The site on this target, a response regulator receiver domain-containing protein from Cytophagales, posed a mixed chemical problem. Leucine, alanine and threonine side chains lined a helical surface, while carboxylates, amides and loop backbone lay around it. A binder had to cover the apolar groups without leaving their polar neighbours buried and unpaired.

Target sequence: MKKKVLYVEDDAINALVMKKLLGTHYDVSHTPDGETCLALLATEPFDMILMDINLGHGQMNGVEILHAIKNNPTTAGITVIAVTSYALPEDEQRFLQEGFSDYLAKPVDRKLLLDTLHQYLG

Starting nanobody: DVQLQESGGGSVQAGGSLTLSCTASGLINNNGLLGWYRQAPGKERELIATINKDGREYYKDSVQGRFIITRDNTGDNTKSTVTLQMNRLKPEDTAVYYCNTFSYKTFEQTWGQGTRVTVSS

Backbone model:
């Protein structure tokens, strides 16, 4: 049974690319915003979340969504990996301090993406 | 108190269309995720479509391209109407369909009473 990955991403083309890239190895679902992400987590189990930090003006950002996940005991244990264009070394440290399990810089390298997911999911 | 009233369920032949409607009242500032879930006989309730206050839509893969969710926040700040246009219906779409609001701050949900959709082959 494939591991379940939830990708939170506001750009539909990026979401399609990620689903195609990962779909041979993982069961990938996509949501376009934080509210829908949290609603889906309330009714379906996931092994990992790939979380875009910037989800557009006026929306929950990925850090806010992470905090909501961590503040709910039923979801707090899910591995959440940041996917972001904030690529400086201090950004990585900041995201790990917030509680992300790991971090991937955009544009995401295919090999690094697959290796990282394998590290966490097997 | 948020109250949800669904309508539009019924029976249809495979390949047909139905439109479900839900009036959500008692909303605070029209904030919140509105959505549709369904529960087929012997199955768990599943989220099939949502629309947030800014109009961003989510669809479960099994309904993507066939179902269209829309949201109308006109009127006062306490009411919204959410609609699910269901096209090219299949027997496996047979279920009770529930309108839902979701609070991401408390993980609390409010449910309508459900409306039955039956798709015969």
């Amino acid at each position: 049974m494939k591991k379940k990955v939830l990708y939170v991403e506001d750009d539909a083309i990026n979401a399609l690319v990620m689903k195609k890239l990962l779909g041979t190895h993982y069961d990938v679902s996509h949501t376009p915003d934080g509210e829908t992400c949290l609603a889906l987590l309330a009714t379906e189990p996931f092994d990992m979340i790939l979380m875009d930090i910037n989800l557009g003006h006026g929306q929950m950002n990925g850090v806010e969504i992470l905090h909501a996940i961590k503040n709910n005991p039923t979801t707090a244990g899910i591995t959440v990996i940041a996917v972001t264009s904030y690529a400086l070394p201090e950004d990585e440290q900041r995201f790990l301090q917030e509680g992300f399990s790991d971090y991937l810089a955009k544009p995401v390298d295919r090999k690094l993406l697959l290796d990282t997911l394998h590290q966490y999911l097997g | 108190d948020v109250q949800l009233q669904e309508s539009g369920g019924g029976s249809v032949q495979a390949g047909g269309s139905l439109t479900l409607s839900c009036t959500a009242s008692g909303l605070i500032n029209n904030n919140g995720l509105l959505g549709w879930y369904r529960q087929a006989p012997g199955k768990e309730r599943e989220l099939i479509a949502t629309i947030n206050k800014d109009g961003r839509e989510y669809y479960k893969d099994s309904v993507q391209g066939r179902f269209i969710i829309t949201r109308d926040n006109t009127g006062d700040n306490t009411k919204s109407t959410v609609t699910l246009q269901m096209n090219r219906l299949k027997p496996e779409d047979t279920a009770v369909y529930y309108c839902n609001t979701f609070s991401y701050k408390t993980f609390e949900q409010t449910w309508g009473q459900g409306t039955r959709v039956t798709v015969s082959s």

None of these binders was made or assayed, and all structures and binding effects are computational predictions. Residues are numbered sequentially along each chain, not by an antibody scheme.

At the start, the nanobody's CDR2 loop hydrogen-bonded to the target's Pro32, Thr36, Leu55 and Gln59, while CDR3 lay against Leu38, Ala39 and their neighbours. Each mutant was built from the working design, the best so far, and compared with it.

## Arg56Leu/Phe102Val

The Arg56Leu/Phe102Val mutant reduced predicted binding. In CDR2, Arg56 had hydrogen-bonded to the backbone of target Pro32 and Leu55, whereas leucine could only rest against Pro32. In CDR3, valine met target Glu35 instead of Leu38 and Ala39. The pose shifted, forming new hydrogen bonds but losing those to target Gln59 and a salt bridge to Lys19. Neither mutation could be blamed separately.

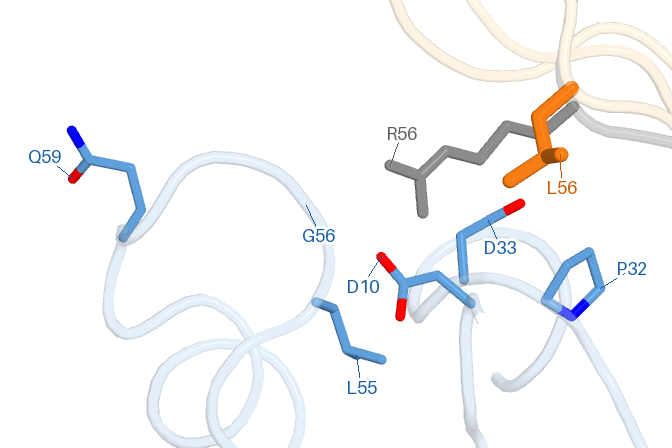
Arg56Leu near target Pro32, Leu55 and Gln59, with the old side chain gray, the new one orange and target residues blue. The close-ups each come from a single predicted structure, whose polar contacts are dashed; some don't hold up in repeat predictions, and the text doesn't count them.

## Gly32Pro/Glu108Ala

Predicted affinity for Gly32Pro/Glu108Ala went up, and it became the working design. Neither position, in CDR1 and CDR3 respectively, touched the target steadily before or after, so contacts did not explain the gain. Proline may have stiffened its loop, or losing a carboxylate may have suited the acidic site.

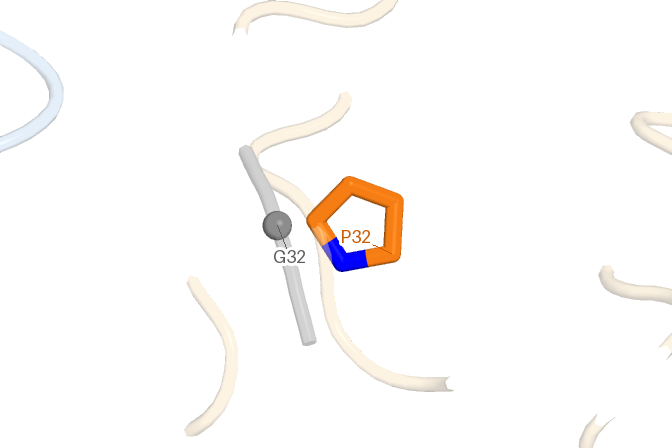
Gly32Pro, with no target residue close enough to draw.

## Glu57Trp/Phe107Ile

Once Glu57Trp/Phe107Ile was made, the modelled interaction was severely undermined. Phe107 in CDR3 had lain against target Leu38 and Asn72, and the shorter isoleucine held neither. CDR2 position 57 only grazed target Pro32 with either side chain, yet hydrogen bonds from binder Asn52 to target Gln59 and from binder Lys53 to the target's Gly58 backbone disappeared. Either mutation could have contributed.

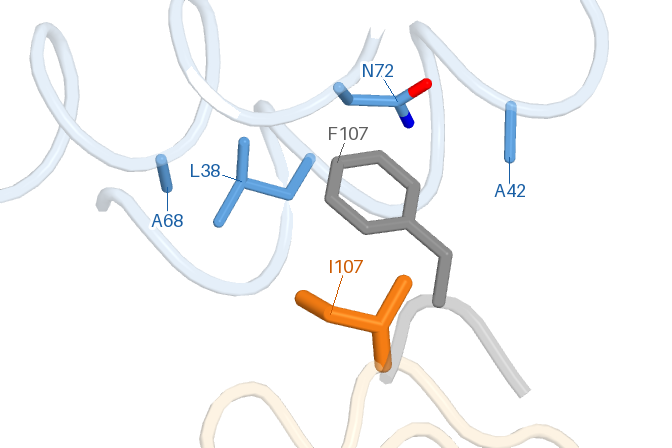
Phe107Ile near target Leu38, Ala68 and Asn72.

## Leu33Phe/Arg56Lys/Tyr104Phe

This triple mutant sharply reduced predicted binding. In CDR1, phenylalanine extended Leu33's contact with target Glu35 to Thr36 and Ala39. Lys56 exchanged arginine's backbone hydrogen bonds for a salt bridge and hydrogen bond with target Asp10, and Phe104 in CDR3 lost target Met60. The new contacts apparently did not compensate for those displaced, which included binder Asn52's bond to target Gln59.

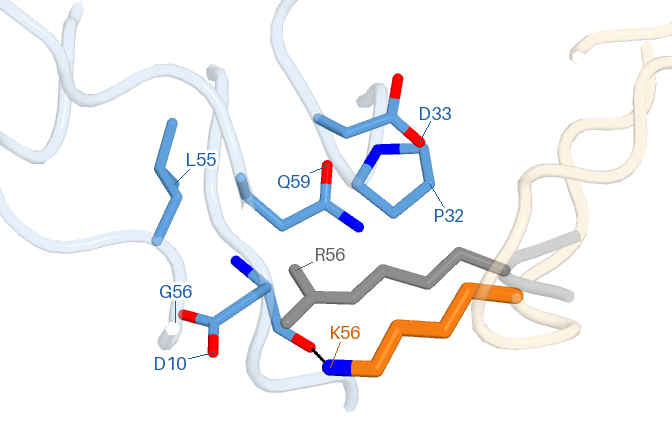
Arg56Lys near target Asp10, Pro32 and Leu55.

## Asn52Arg/Tyr58Ile

Predicted affinity for Asn52Arg/Tyr58Ile fell steeply, and no reliable binding mode emerged. In CDR2, Asn52 had touched target Asp33 and hydrogen-bonded to Gln59, while Tyr58 covered Thr31, Pro32 and Thr36. Replacing a compact amide with a long cation, and a broad ring with a branched chain, plausibly spoiled the fit.

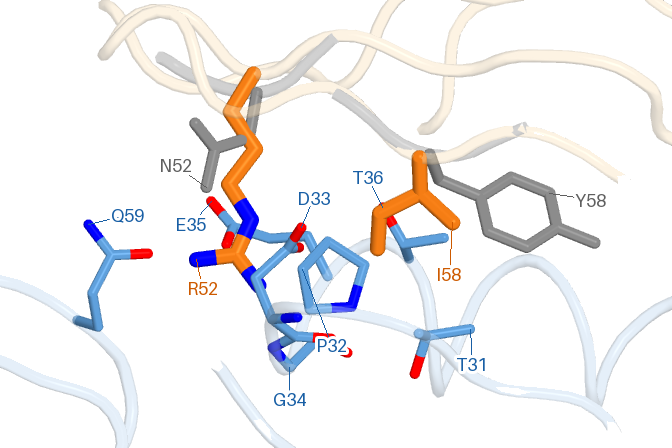
Asn52Arg/Tyr58Ile laid onto the earlier design's pose, near target Pro32, Asp33, Thr36 and Gln59.

## Phe107Tyr

With Phe107Tyr, the modelled interaction was essentially preserved, and the working design stood. Tyrosine stayed against target Asn72 and hydrogen-bonded to the Ala68 backbone but gave up Leu38. The polar gain seemed to balance the apolar loss.

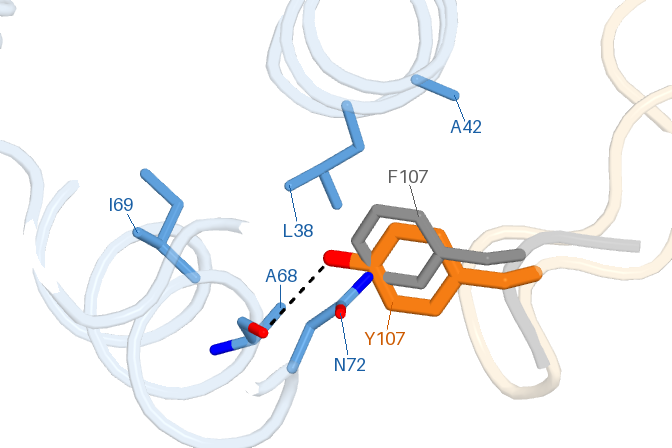
Phe107Tyr near target Leu38, Ala68 and Asn72.

## Phe102Leu

Phe102Leu weakened predicted binding. Leucine kept target Ala39 but lost Leu38, suggesting that a smaller aliphatic group covered this apolar patch less well than a flat ring.

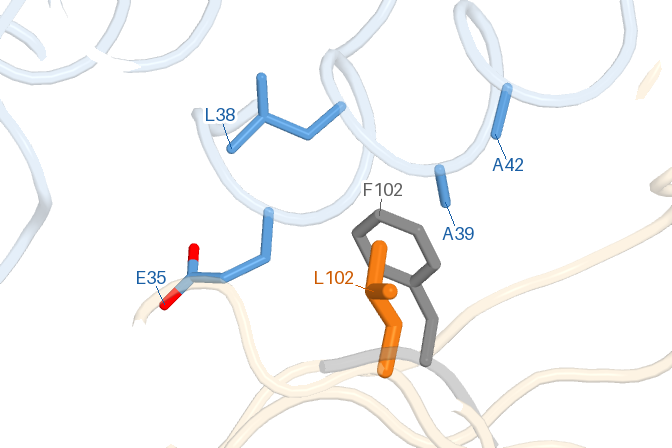
Phe102Leu near target Leu38 and Ala39.

## Phe102His

Predicted affinity for Phe102His dropped greatly. Histidine only brushed target Leu38 and Ala39, and binder Tyr58 slipped off target Pro32. Aromaticity alone seemed insufficient, since imidazole is small and costly to desolvate against hydrocarbon.

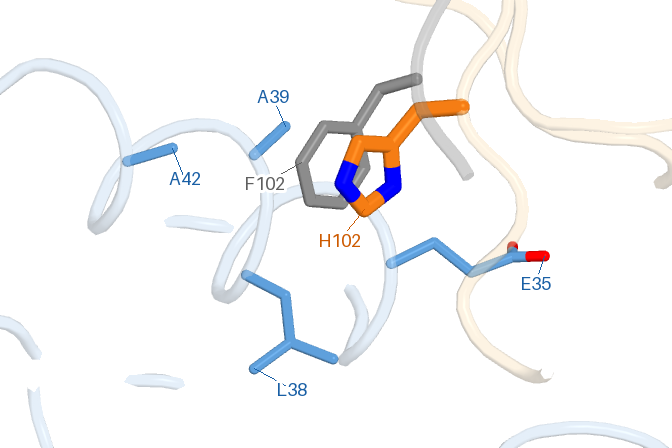
Phe102His near target Leu38 and Ala39.

## Glu57Trp/Tyr104Met

Once Glu57Trp/Tyr104Met was made, the modelled interaction was badly weakened. Methionine kept tyrosine's contacts with target Glu35 and Met60 but not Leu38. Trp57 again hardly met the target, and the same hydrogen bonds to target Gln59 and Gly58 vanished as in the earlier Trp57 mutant. This recurrence suggested, without proving, that tryptophan disturbed CDR2.

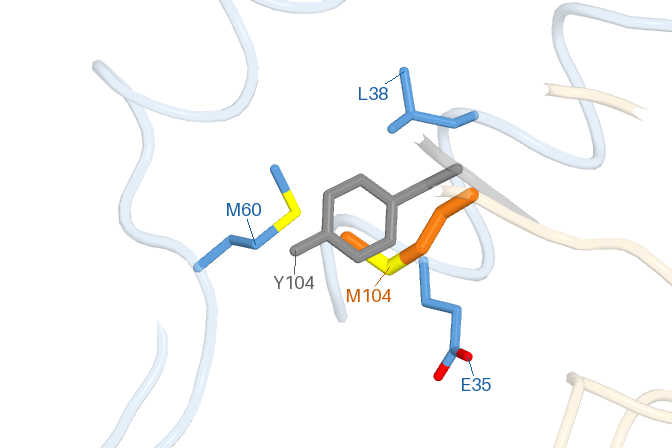
Tyr104Met near target Glu35, Leu38 and Met60.

## Gln109Met

Gln109Met did essentially nothing to predicted binding and was not kept. In CDR3, glutamine had skimmed target Thr43, whereas methionine settled against Ala39 and Thr43. The added apolar contact was perhaps too peripheral to matter.

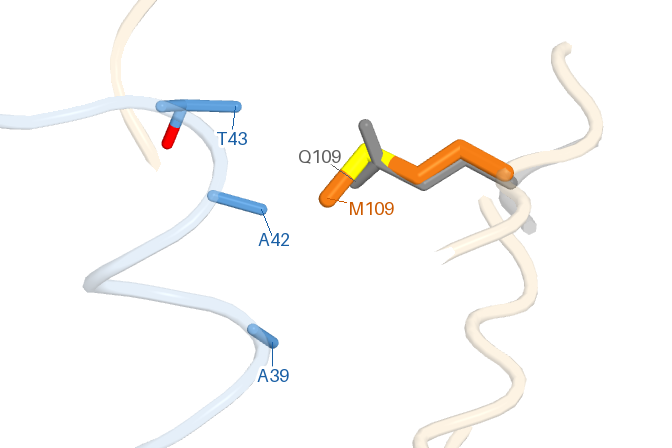
Gln109Met near target Ala39 and Thr43.

## Lys53Ile

Predicted affinity for Lys53Ile went down. Isoleucine could not replace lysine's hydrogen bond to the target's Gly58 backbone, and binder Asn52 and Asp54 also released target Gln59. A β-branched residue here may have unsettled the surrounding CDR2 turn.

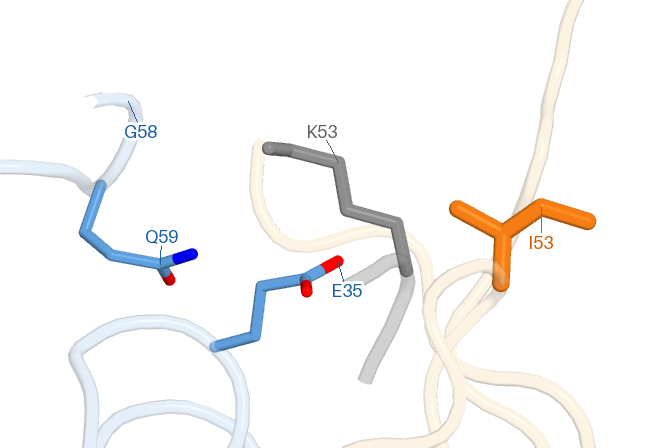
Lys53Ile near target Gly58 and Gln59.

## Leu33Tyr

With Leu33Tyr, the modelled interaction deteriorated drastically, leaving no dependable pose. Leucine had rested on target Glu35, and the bulkier phenol probably lacked room against that helix. Phenylalanine had been accommodated here earlier, but in a mutant that also fared poorly.

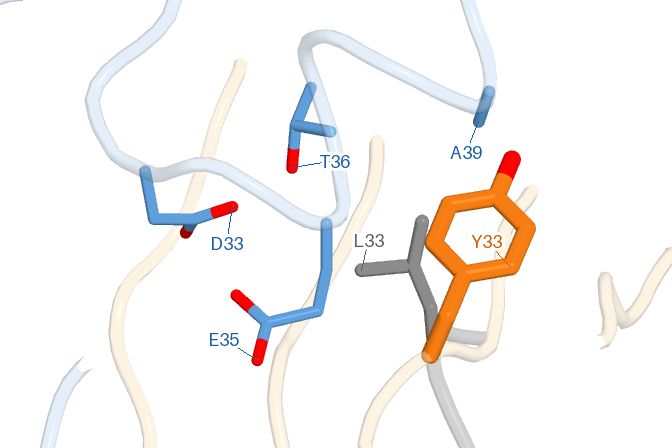
Leu33Tyr near target Glu35, Thr36 and Ala39.

## Tyr104Ala

Tyr104Ala improved predicted binding and was carried forward. Tyrosine had pressed against target Glu35, Leu38 and Met60, which alanine scarcely reached, so contacts did not account for the gain. Removing the ring may have relieved crowding or left the target's carboxylate better solvated.

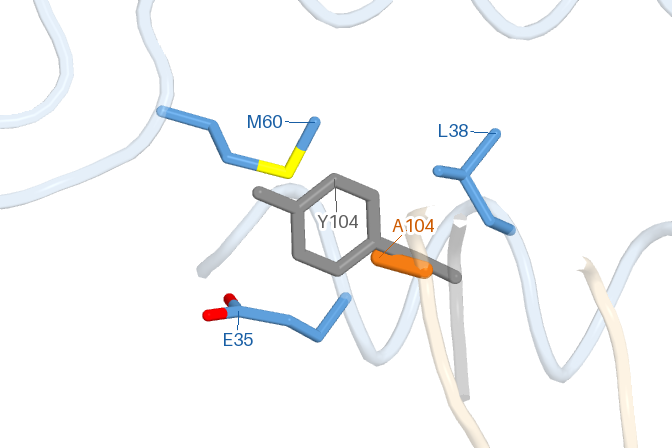
Tyr104Ala near target Glu35, Leu38 and Met60.

## Lys53Glu/Tyr58Thr

Predicted affinity for Lys53Glu/Tyr58Thr fell sharply, and the binder could not be placed with confidence. Glutamate could not donate lysine's hydrogen bond to target Gly58 and brought negative charge toward an acidic surface. Threonine was probably too small to span target Thr31, Pro32 and Thr36 as tyrosine had. Their effects could not be separated.

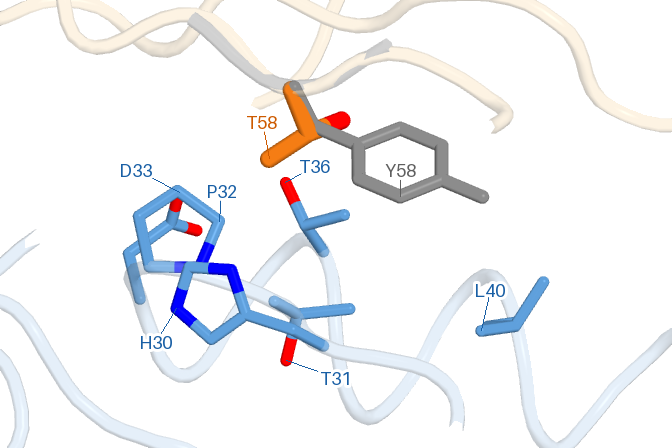
Tyr58Thr laid onto the earlier design's pose, near target Thr31, Pro32 and Thr36.

## Asp54Gly/Ser103Asp/Lys105Arg

Once Asp54Gly/Ser103Asp/Lys105Arg was made, the modelled interaction was strengthened, and this became the working design. Glycine forfeited aspartate's hydrogen bond to target Gln59, and binder Lys53 let go of target Gly58. CDR3 positions 103 and 105 had no lasting target contact before or after. The gain could have come from loop conformation or charge distribution, but no single mutation could be credited.

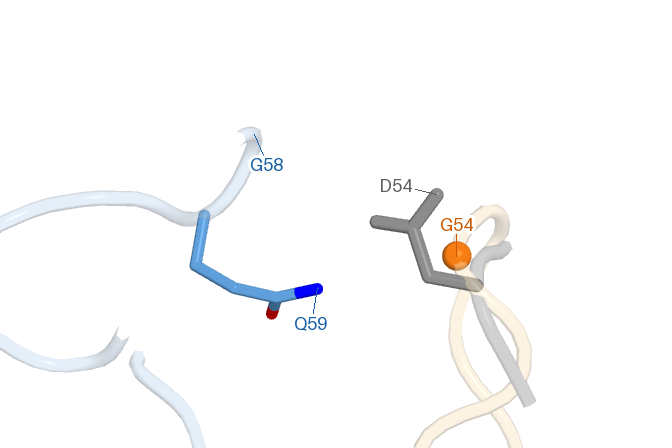
Asp54Gly near target Gly58 and Gln59.

## Leu33Arg/Phe102Met

Leu33Arg/Phe102Met greatly reduced predicted binding and gave no credible pose. Arginine might have paired with target Glu35, where leucine had rested, but was perhaps too long for the space. Flexible methionine meanwhile replaced the ring covering target Leu38 and Ala39, so either change could have been responsible.

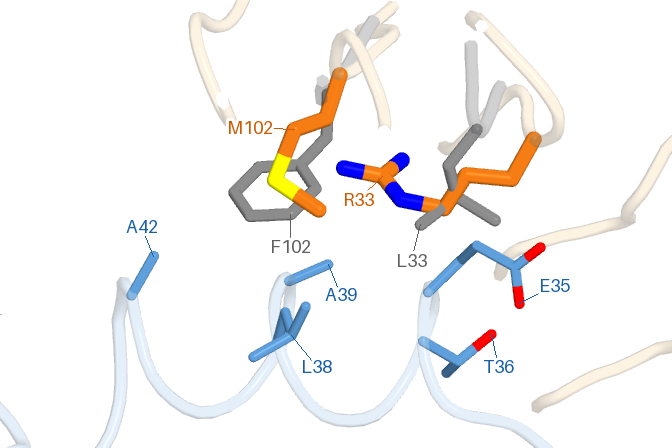
Leu33Arg/Phe102Met near target Glu35, Leu38 and Ala39.

## Arg56Asn/Phe102Leu/Phe107Ile

Predicted affinity for this triple mutant went far down. Asparagine, much shorter than arginine, lost the backbone hydrogen bonds to target Pro32 and Leu55. Leu102 retained target Leu38 and Ala39 this time, but Ile107 left Leu38 and Ala68 and only grazed Asn72. Reduced reach on both sides of the interface was a plausible cause.

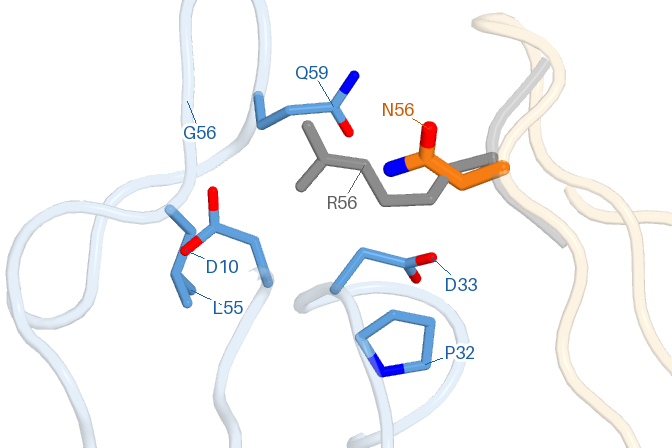
Arg56Asn near target Pro32, Asp33, Leu55 and Gln59.

## Gly54Leu/Tyr58Arg

With Gly54Leu/Tyr58Arg, the modelled interaction was severely undermined, and the pose became uncertain. Leucine added bulk where glycine had just skirted target Gln59, and arginine replaced the ring over target Thr31, Pro32 and Thr36. Loop strain, loss of that flat packing surface, or both may have been at work.

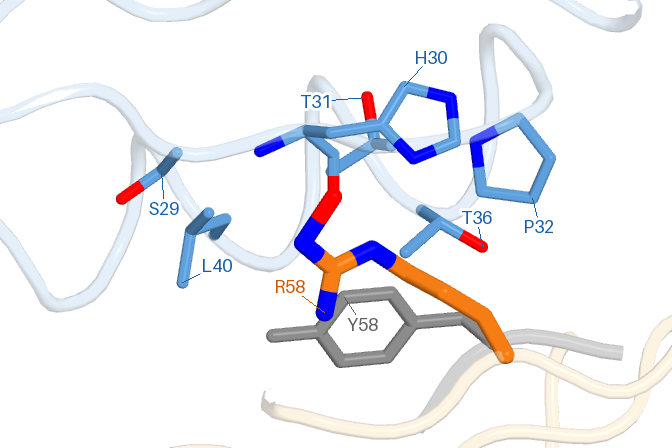
Tyr58Arg near target Thr31, Pro32 and Thr36.

## The resulting design

The best design carried Gly32Pro/Asp54Gly/Ser103Asp/Tyr104Ala/Lys105Arg/Glu108Ala. It had a confidently modelled interface and far better predicted binding than the starting nanobody.

Final sequence: DVQLQESGGGSVQAGGSLTLSCTASGLINNNPLLGWYRQAPGKERELIATINKGGREYYKDSVQGRFIITRDNTGDNTKSTVTLQMNRLKPEDTAVYYCNTFDARTFAQTWGQGTRVTVSS

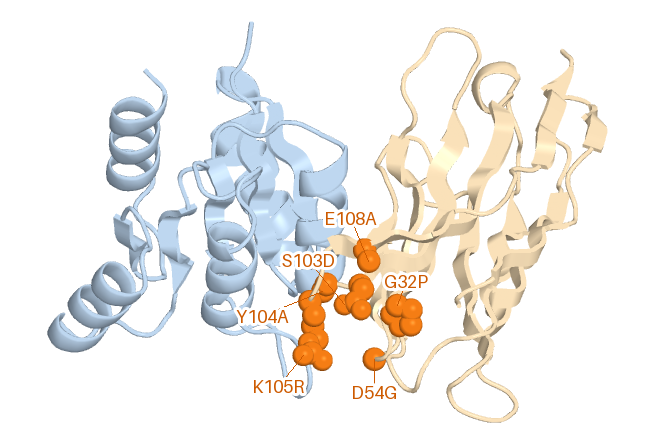
The final complex, with the target pale blue, the binder pale orange and side chains that differ from the start as orange spheres.

## What the target asks of a binder

The predictions favored a large apolar ring at binder position 102, over target Leu38 and Ala39, and phenylalanine or tyrosine at 107, beside Asn72. They favored compact Leu33 and small Ala104 against target Glu35.

In CDR2, the preferred arrangement had Arg56 bonding to the backbone of target Pro32 and Leu55, Asn52 to Glu35 and Gln59, and Thr50 to Thr36, with Tyr58 covering Thr31, Pro32 and Thr36. Every mutant that replaced binder Asn52, Arg56 or Tyr58 fared worse, though each carried other mutations too. The framework added untested support, with Tyr37 and Leu47 against target Thr43 and Leu40, and Lys60 and Asp61 forming salt bridges with target Glu44 and Lys19.

The predictions argued against tyrosine at binder position 33, leucine or histidine at 102 and isoleucine at 53, and less certainly against tryptophan at 57 and isoleucine at 107. Adding contacts did not in itself help. The predicted gains came from keeping the central contacts while trimming side chains and altering loop residues around them.